# Shaping a nanobody interface against a BrnT family toxin

Target, a BrnT family toxin from Pseudomonadota: MKIEYNQAKNQANIEERGLSFDDVVLLDWDTALIAQDMRSHDEQRFIALASLGGRLHVACYTWRGEVRRVISFRKANKREVAIYEKAINE

Starting nanobody (VHH): EVQLVESGGGLVQAGGSLGLSCSASGLDISYASNGWYRQAPGKQREFVARILDDGRTDYADTVKGRFTISRDNAKNTVYLQMNSLKPEDTAVYYCSSYEIFLPIYWGQGTLVTVSS

The two are predicted to dock like this:
């Protein structure tokens, strides 16, 4: 898996959340929920809801050819966890 | 059961105004992006307006300045105020509710007819 990102955004994410965008490659992509974000107008954005180290996370990215450009990366909130758990139990 | 129910459609003269409502049940619109789409006879359904979960709004170019989307989270209701109506605004208007990873929900539609 190849990724890229804005360096300043990644640095801010490390400082604010303790999460590096580099760790997006370590997500459990086999069990991820992935969908296009239909709120975005400017580009096709995708959201992945996936586990990292037993904790659900949210990655937002777009495609640049075969490379994922990471836009944001954070821990999932309670609502997102509930959505994920309902989806995997259906 | 999730339901979206549109109301407020009818016949109106060109240049007139009409307000549409969309009442939601079985979901909380405050977490969703809520929108209005329309379909004229023989045409594909087209985007009209949406209001995002954070309150930002977006409009089709053909309705900008004439239509206003809003919502009342306490009433779980989305609104479309339509002003300066034209015959080409004649369509069935559908509300929708979208939250990522959930099904997209649609109402049954309300007919708006604009006569000259």
């Amino acid at each position: 898996m190849k990724i890229e990102y804005n360096q300043a955004k990644n640095q801010a994410n490390i400082e604010e959340r303790g999460l590096s965008f580099d760790d997006v490659v370590l997500l459990d992509w086999d069990t991820a929920l992935i969908a296009q974000d239909m709120r975005s107008h400017d580009e096709q954005r995708f959201i992945a809801l996936a586990s990292l180290g037993g904790r659900l996370h949210v990655a937002c990215y777009t495609w640049r050819g075969e490379v994922r450009r990471v836009i944001s990366f954070r821990k999932a909130n309670k609502r997102e966890v509930a959505i994920y758990e309902k989806a995997i139990n259906e | 059961e999730v339901q979206l129910v549109e109301s407020g459609g009818g016949l109106v003269q060109a240049g007139g105004s009409l307000g549409l409502s969309c009442s939601a049940s079985g979901l909380d619109i405050s977490y969703a992006s809520n929108g209005w789409y329309r379909q004229a006879p023989g045409k594909q359904r087209e985007f009209v307006a949406r209001i995002l979960d954070d309150g930002r709004t977006d409009y089709a170019d053909t309705v900008k300045g004439r239509f206003t989307i809003s919502r009342d989270n306490a009433k779980n209701t989305v609104y479309l105020q339509m002003n300066s109506l034209k015959p080409e605004d004649t369509a069935v208007y559908y509300c929708s509710s979208y939250e990522i990873f959930l099904p997209i929900y649609w109402g049954q539609g309300t007919l708006v007819t604009v006569s000259s």

The site on the toxin combines a hydrophobic patch on its strands (L33, I34, A35, I47, L49), a loop running from D37 to H41, and R79 on a helix. Nanobody CDR3 covers the patch with I100 and F101, hydrogen-bonds to the target backbone through Y98, and pairs E99 with target R79. In CDR1, Y31 rests against that same arginine and S33 against target R39. From CDR2, L52 and D53 also meet R39, while D58 hydrogen-bonds to target H41.

All structures and binding outcomes here are computed, not measured. Residues are numbered sequentially along each chain, without an antibody scheme. Every replacement is in the nanobody, and each mutant is built from and compared with the template, the best design so far.

## 1. S33T/I100P

S33T/I100P is predicted to be deleterious. Threonine lies against target R39 as serine does, but proline keeps only target I47, giving up isoleucine's contacts with A35 and D37. The smaller CDR3 footprint may explain the decline.

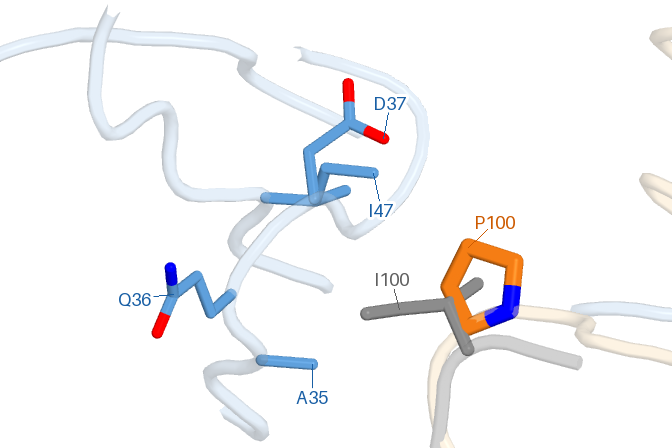
I100P beside target A35, Q36, D37 and I47, with the old side chain gray, the new one orange and target residues blue. In every panel, a dashed line is a polar contact in that particular model; a bond that most other predictions lack is treated as absent in the text.

## 2. E99I/F101W

E99I/F101W scores far below the template, and no reliable binding geometry emerges. Isoleucine cannot supply the salt bridge from E99 to target R79, and tryptophan needs more room on the hydrophobic patch than F101 does. Either could be responsible.

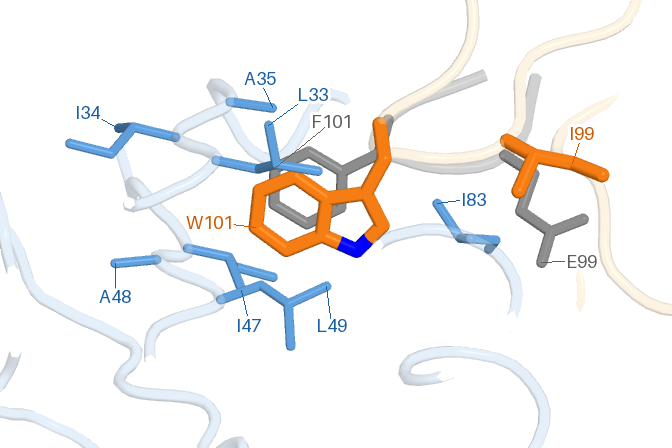
E99I/F101W with target L33, I34, A35, I47, L49 and I83.

## 3. S33T/I104H

Predicted affinity is higher with S33T/I104H, which becomes the template. T33 only grazes target R39, where serine sits against it, and CDR3 position 104 has no lasting target contact as either residue. The contacts do not explain the gain.

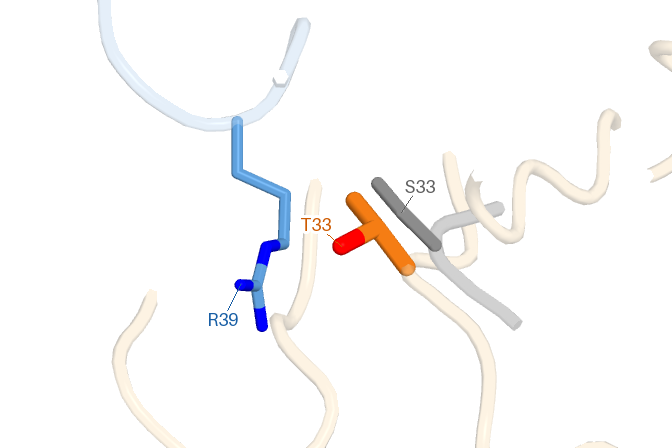
S33T next to target R39.

## 4. T57I/I100P

T57I/I100P scores below the template. CDR2 position 57 stays out of steady contact, while proline again leaves target A35 and D37. Nanobody Y98 also loses its hydrogen bond to the backbone of target M38, suggesting that in this setting the rigid proline disturbs nearby CDR3 residues.

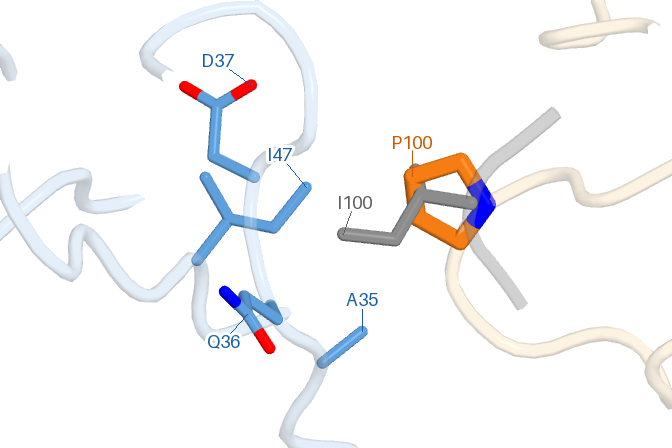
I100P among target A35, Q36, D37 and I47.

## 5. T33S/N34M

The CDR1 pair T33S/N34M lowers predicted affinity. Position 33 brushes target R39 with either side chain, and neither N34 nor M34 steadily engages the toxin. Elsewhere, a hydrogen bond from the template's R50 to target H41 disappears, so the effect may be indirect.

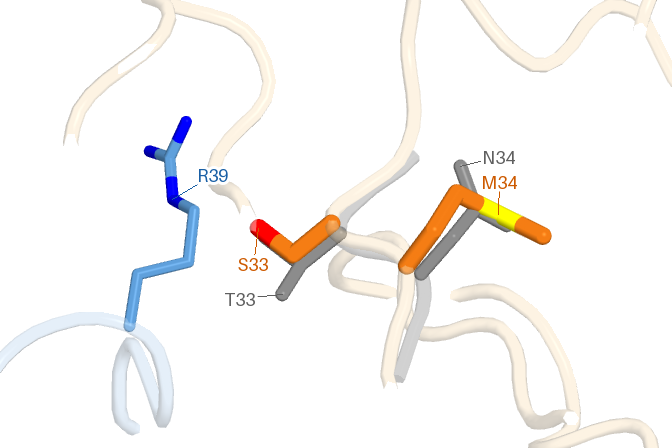
T33S/N34M with target R39.

## 6. Y31T/F101E

Y31T/F101E is predicted to be strongly deleterious, and the mutant cannot be placed on the toxin with confidence. Threonine removes the ring that leans on target R79, while glutamate brings a charge to the patch covered by F101. Burying a carboxylate among hydrocarbons is costly and is a plausible cause, though the two effects are not separated.

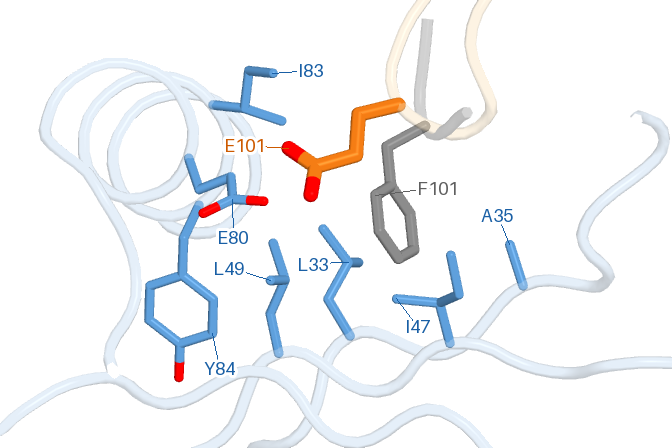
F101E overlaid on the template's pose, near target L33, A35, I47, L49 and E80.

## 7. Y31N/R50Y

With Y31N/R50Y, predicted affinity is much lower. N31 still touches target R79. Y50, like the arginine it replaces, hydrogen-bonds to target H41 and the R39 backbone, and it adds packing against H41. These contacts offer no clear reason for so large a loss.

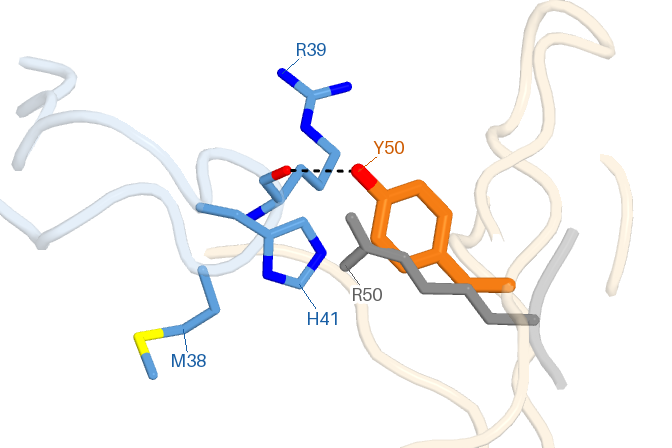
R50Y beside target M38, R39 and H41.

## 8. R50Q/D53N

R50Q/D53N scores above the template and is carried forward. Glutamine preserves the hydrogen bonds to target H41 and the R39 backbone and also nestles against R39, while N53 gives up the salt bridge to that arginine. Nanobody T33 now settles against R39, and framework residues Y37 and F47 reach H41. A shorter, neutral residue at 50 may let the arginine-bearing target loop sit closer, although neither replacement is tested alone.

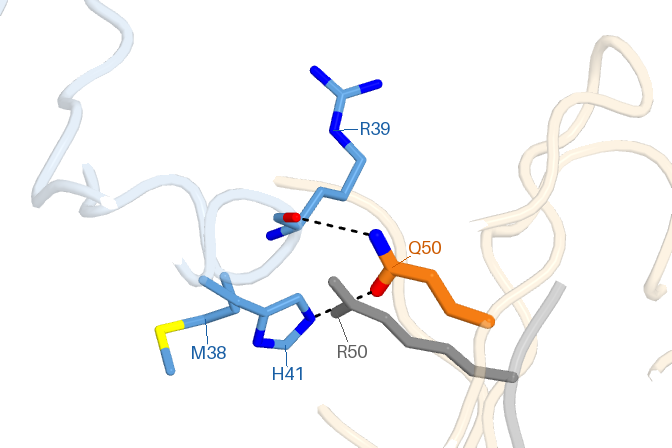
R50Q beside target M38, R39 and H41.

## 9. T33D/Q50R

T33D/Q50R is predicted to be highly deleterious. D33 turns a packing contact with target R39 into a salt bridge, but R50 loses glutamine's hydrogen bonds and merely skims target H41. Nanobody Y37 and F47 leave H41, and Y98 loses its bond to the target Q36 backbone. The new ion pair and a regained contact between I100 and target D37 apparently cannot offset these losses.

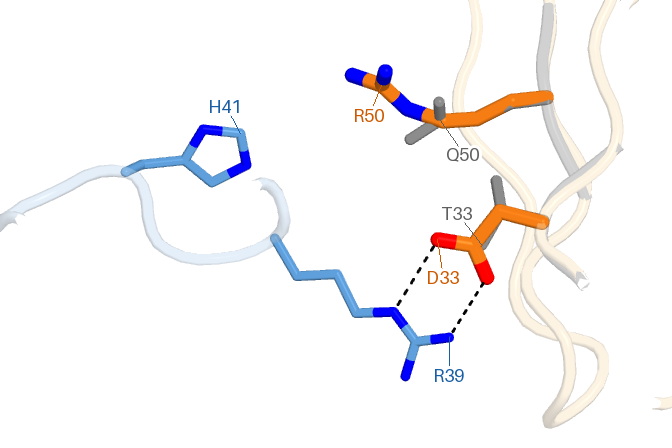
T33D/Q50R at target R39 and H41, with the template overlaid on the mutant's pose.

## 10. T33D/R56K

T33D/R56K scores far below the template. Aspartate again pairs with target R39, and position 56 has no stable contact before or after. Nanobody Y37 and F47 lose target H41, and Q50 loses its bond to the R39 backbone. Since the framework contacts vanish even with Q50 present, D33 is the likelier culprit: its salt bridge may pull the loop out of position.

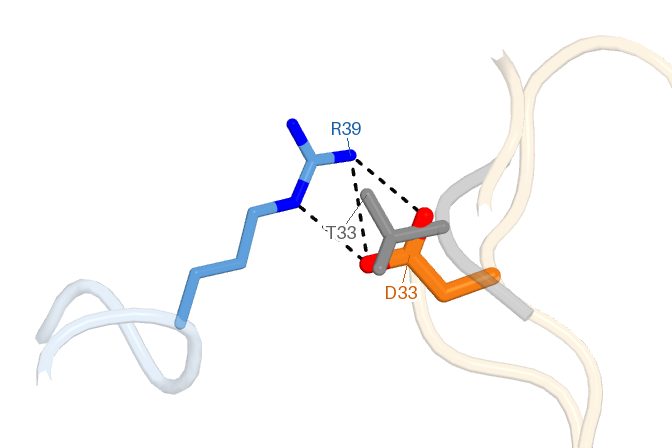
T33D next to target R39.

## 11. A32Q/I100P

A32Q/I100P is predicted to be beneficial, and both replacements enter the template. Q32 lightly touches target R79, where alanine has no steady contact. Proline keeps target I47 and exchanges A35 for R39.

In mutants 1 and 4, proline gives up target D37 without reaching R39. Here the D37 contact is already gone, since mutant 8, so proline may have less to lose and more to gain. Q32 could also account for the improvement.

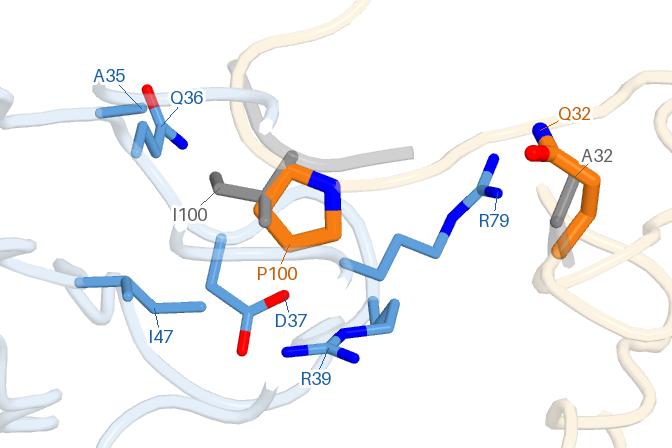
A32Q/I100P with target A35, D37, R39, I47 and R79.

## 12. T33I/L102I

Predicted affinity is sharply lower for T33I/L102I. I33 still meets target R39, but nanobody Q50 and Y98 no longer pack against it, and Y37 leaves target H41. I102 only grazes target I83, on which leucine rests. Crowding at R39, a poorer fit against the helix, or both may be at work.

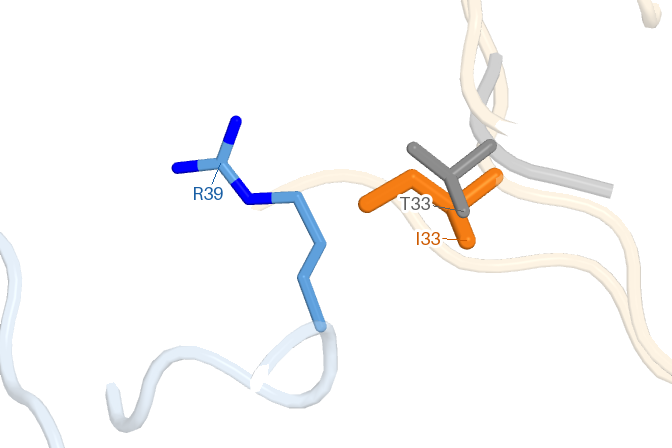
T33I next to target R39.

## 13. E99W/F101N

E99W/F101N scores far below the template and yields no dependable model of the complex. Tryptophan removes the charge that pairs with target R79, and small, polar asparagine is a poor substitute for a phenyl ring on the hydrophobic patch. As in mutant 2, two likely anchors change together.

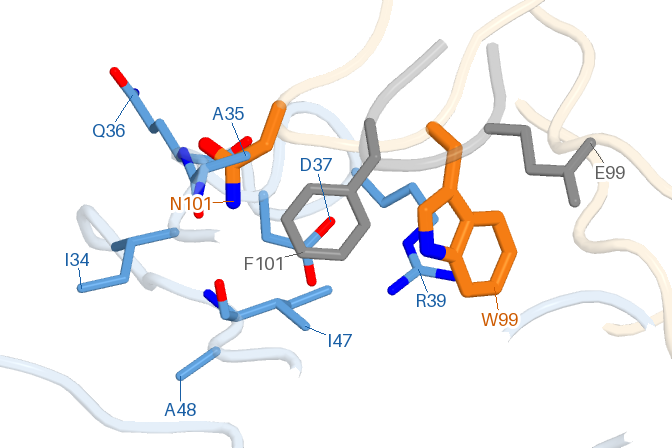
E99W/F101N overlaid on the template's pose, near target I34, A35, R39 and I47.

## 14. T33E/F101W

T33E/F101W is predicted to be strongly deleterious. W101 retains phenylalanine's contacts, extends to target A48, V58 and E80, and hydrogen-bonds to the backbone of target L33 and I47. E33 stays against target R39, joined by nanobody L52. However, Y37 loses target H41, Q50 stops packing against R39, and Y98 loses its bond to target M38. A broader footprint on the strands seems not to repay a disturbed loop, whichever replacement disturbs it.

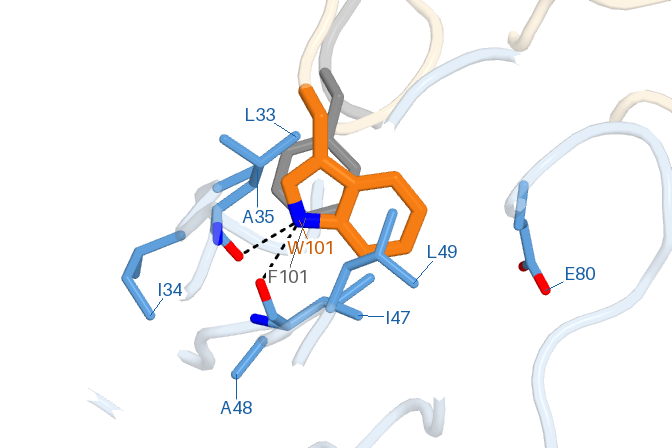
F101W among target L33, I34, A35, I47, A48, L49 and E80.

## 15. Y98A/P100I

Y98A/P100I has much lower predicted affinity. Alanine loses all that tyrosine provides: hydrogen bonds to the backbone of target Q36 and M38, and packing against M38 and R39. I100 keeps target I47 and trades R39 for A35. Removing the tyrosine is probably the larger cost, though the reversion may add to it.

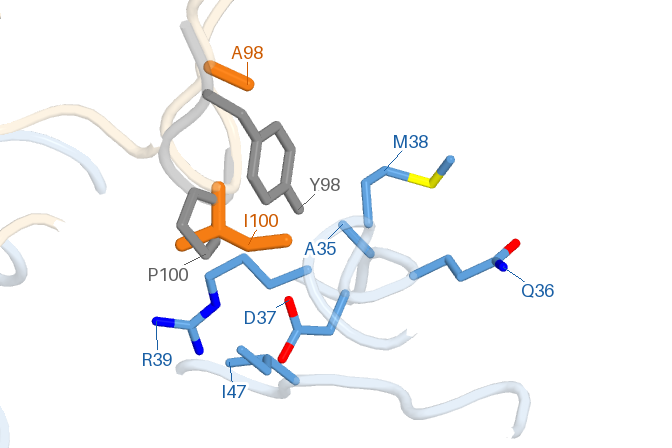
Y98A/P100I with target A35, Q36, M38, R39 and I47.

## 16. Q50R/N53D

Q50R/N53D, the reverse of mutant 8, scores far below the template. R50 bonds to the backbone of target M38 instead of engaging R39 and H41, and D53 does not recover its salt bridge. Nanobody L52 gains R39, but T33 loses it, and Y37 and F47 part from H41. This again suggests that glutamine suits the loop better than arginine.

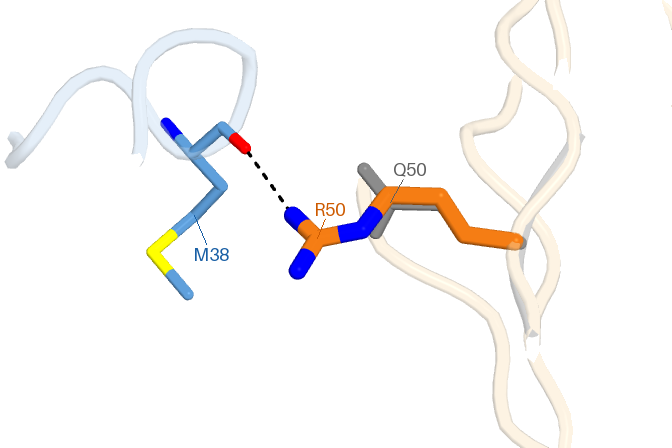
Q50R near target M38, with the template overlaid on the mutant's pose.

## 17. T33E/E99S

T33E/E99S is predicted to be highly deleterious, leaving the binding geometry uncertain. Serine lacks the length and charge with which E99 holds target R79, and glutamate puts a longer, acidic side chain where T33 meets target R39. Both may contribute.

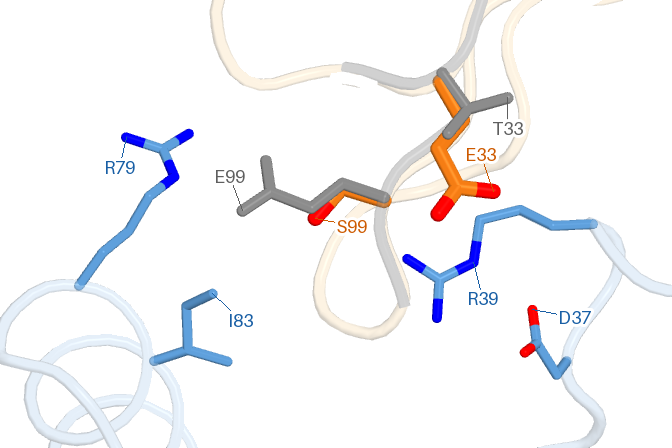
T33E/E99S overlaid on the template's pose, with target D37, R39, R79 and I83.

## The resulting design and what the target favors

The best design is mutant 11, which carries A32Q/S33T/R50Q/D53N/I100P/I104H. Its predicted affinity is far higher than that of the starting nanobody, and its interface is modelled with confidence.

Final sequence: EVQLVESGGGLVQAGGSLGLSCSASGLDISYQTNGWYRQAPGKQREFVAQILNDGRTDYADTVKGRFTISRDNAKNTVYLQMNSLKPEDTAVYYCSSYEPFLPHYWGQGTLVTVSS

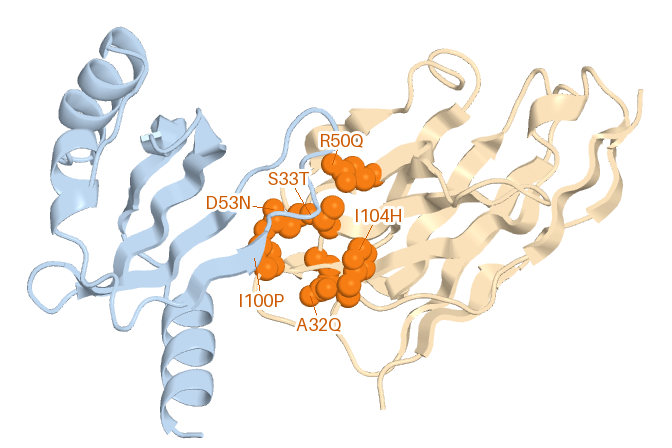
The final complex, with the target pale blue, the nanobody pale orange and side chains that differ from the start as orange spheres.

Because the replacements come in pairs, preferences at single positions are inferences. In CDR3, the predictions favor phenylalanine at 101 on the hydrophobic strands, tyrosine at 98 to bond with the target backbone, an acidic residue at 99 opposite target R79, and leucine at 102 against target I83. The ring of nanobody Y31 also supports R79.

Around target R39 and H41, they favor compact, neutral, polar side chains: threonine at 33 and glutamine at 50, accompanied by N53, with the framework aromatics Y37 and F47 against H41. Proline at 100 is favored only alongside Q32, with Q50 and N53 already in place.

The predictions argue against acidic or bulkier residues at 33, arginine or tyrosine at 50, truncation of Y98, loss of the charge at 99, and polar or oversized residues at 101. Above all, they favor keeping the whole set of contacts around the target's R39 to H41 loop over adding a salt bridge or a larger ring at its expense.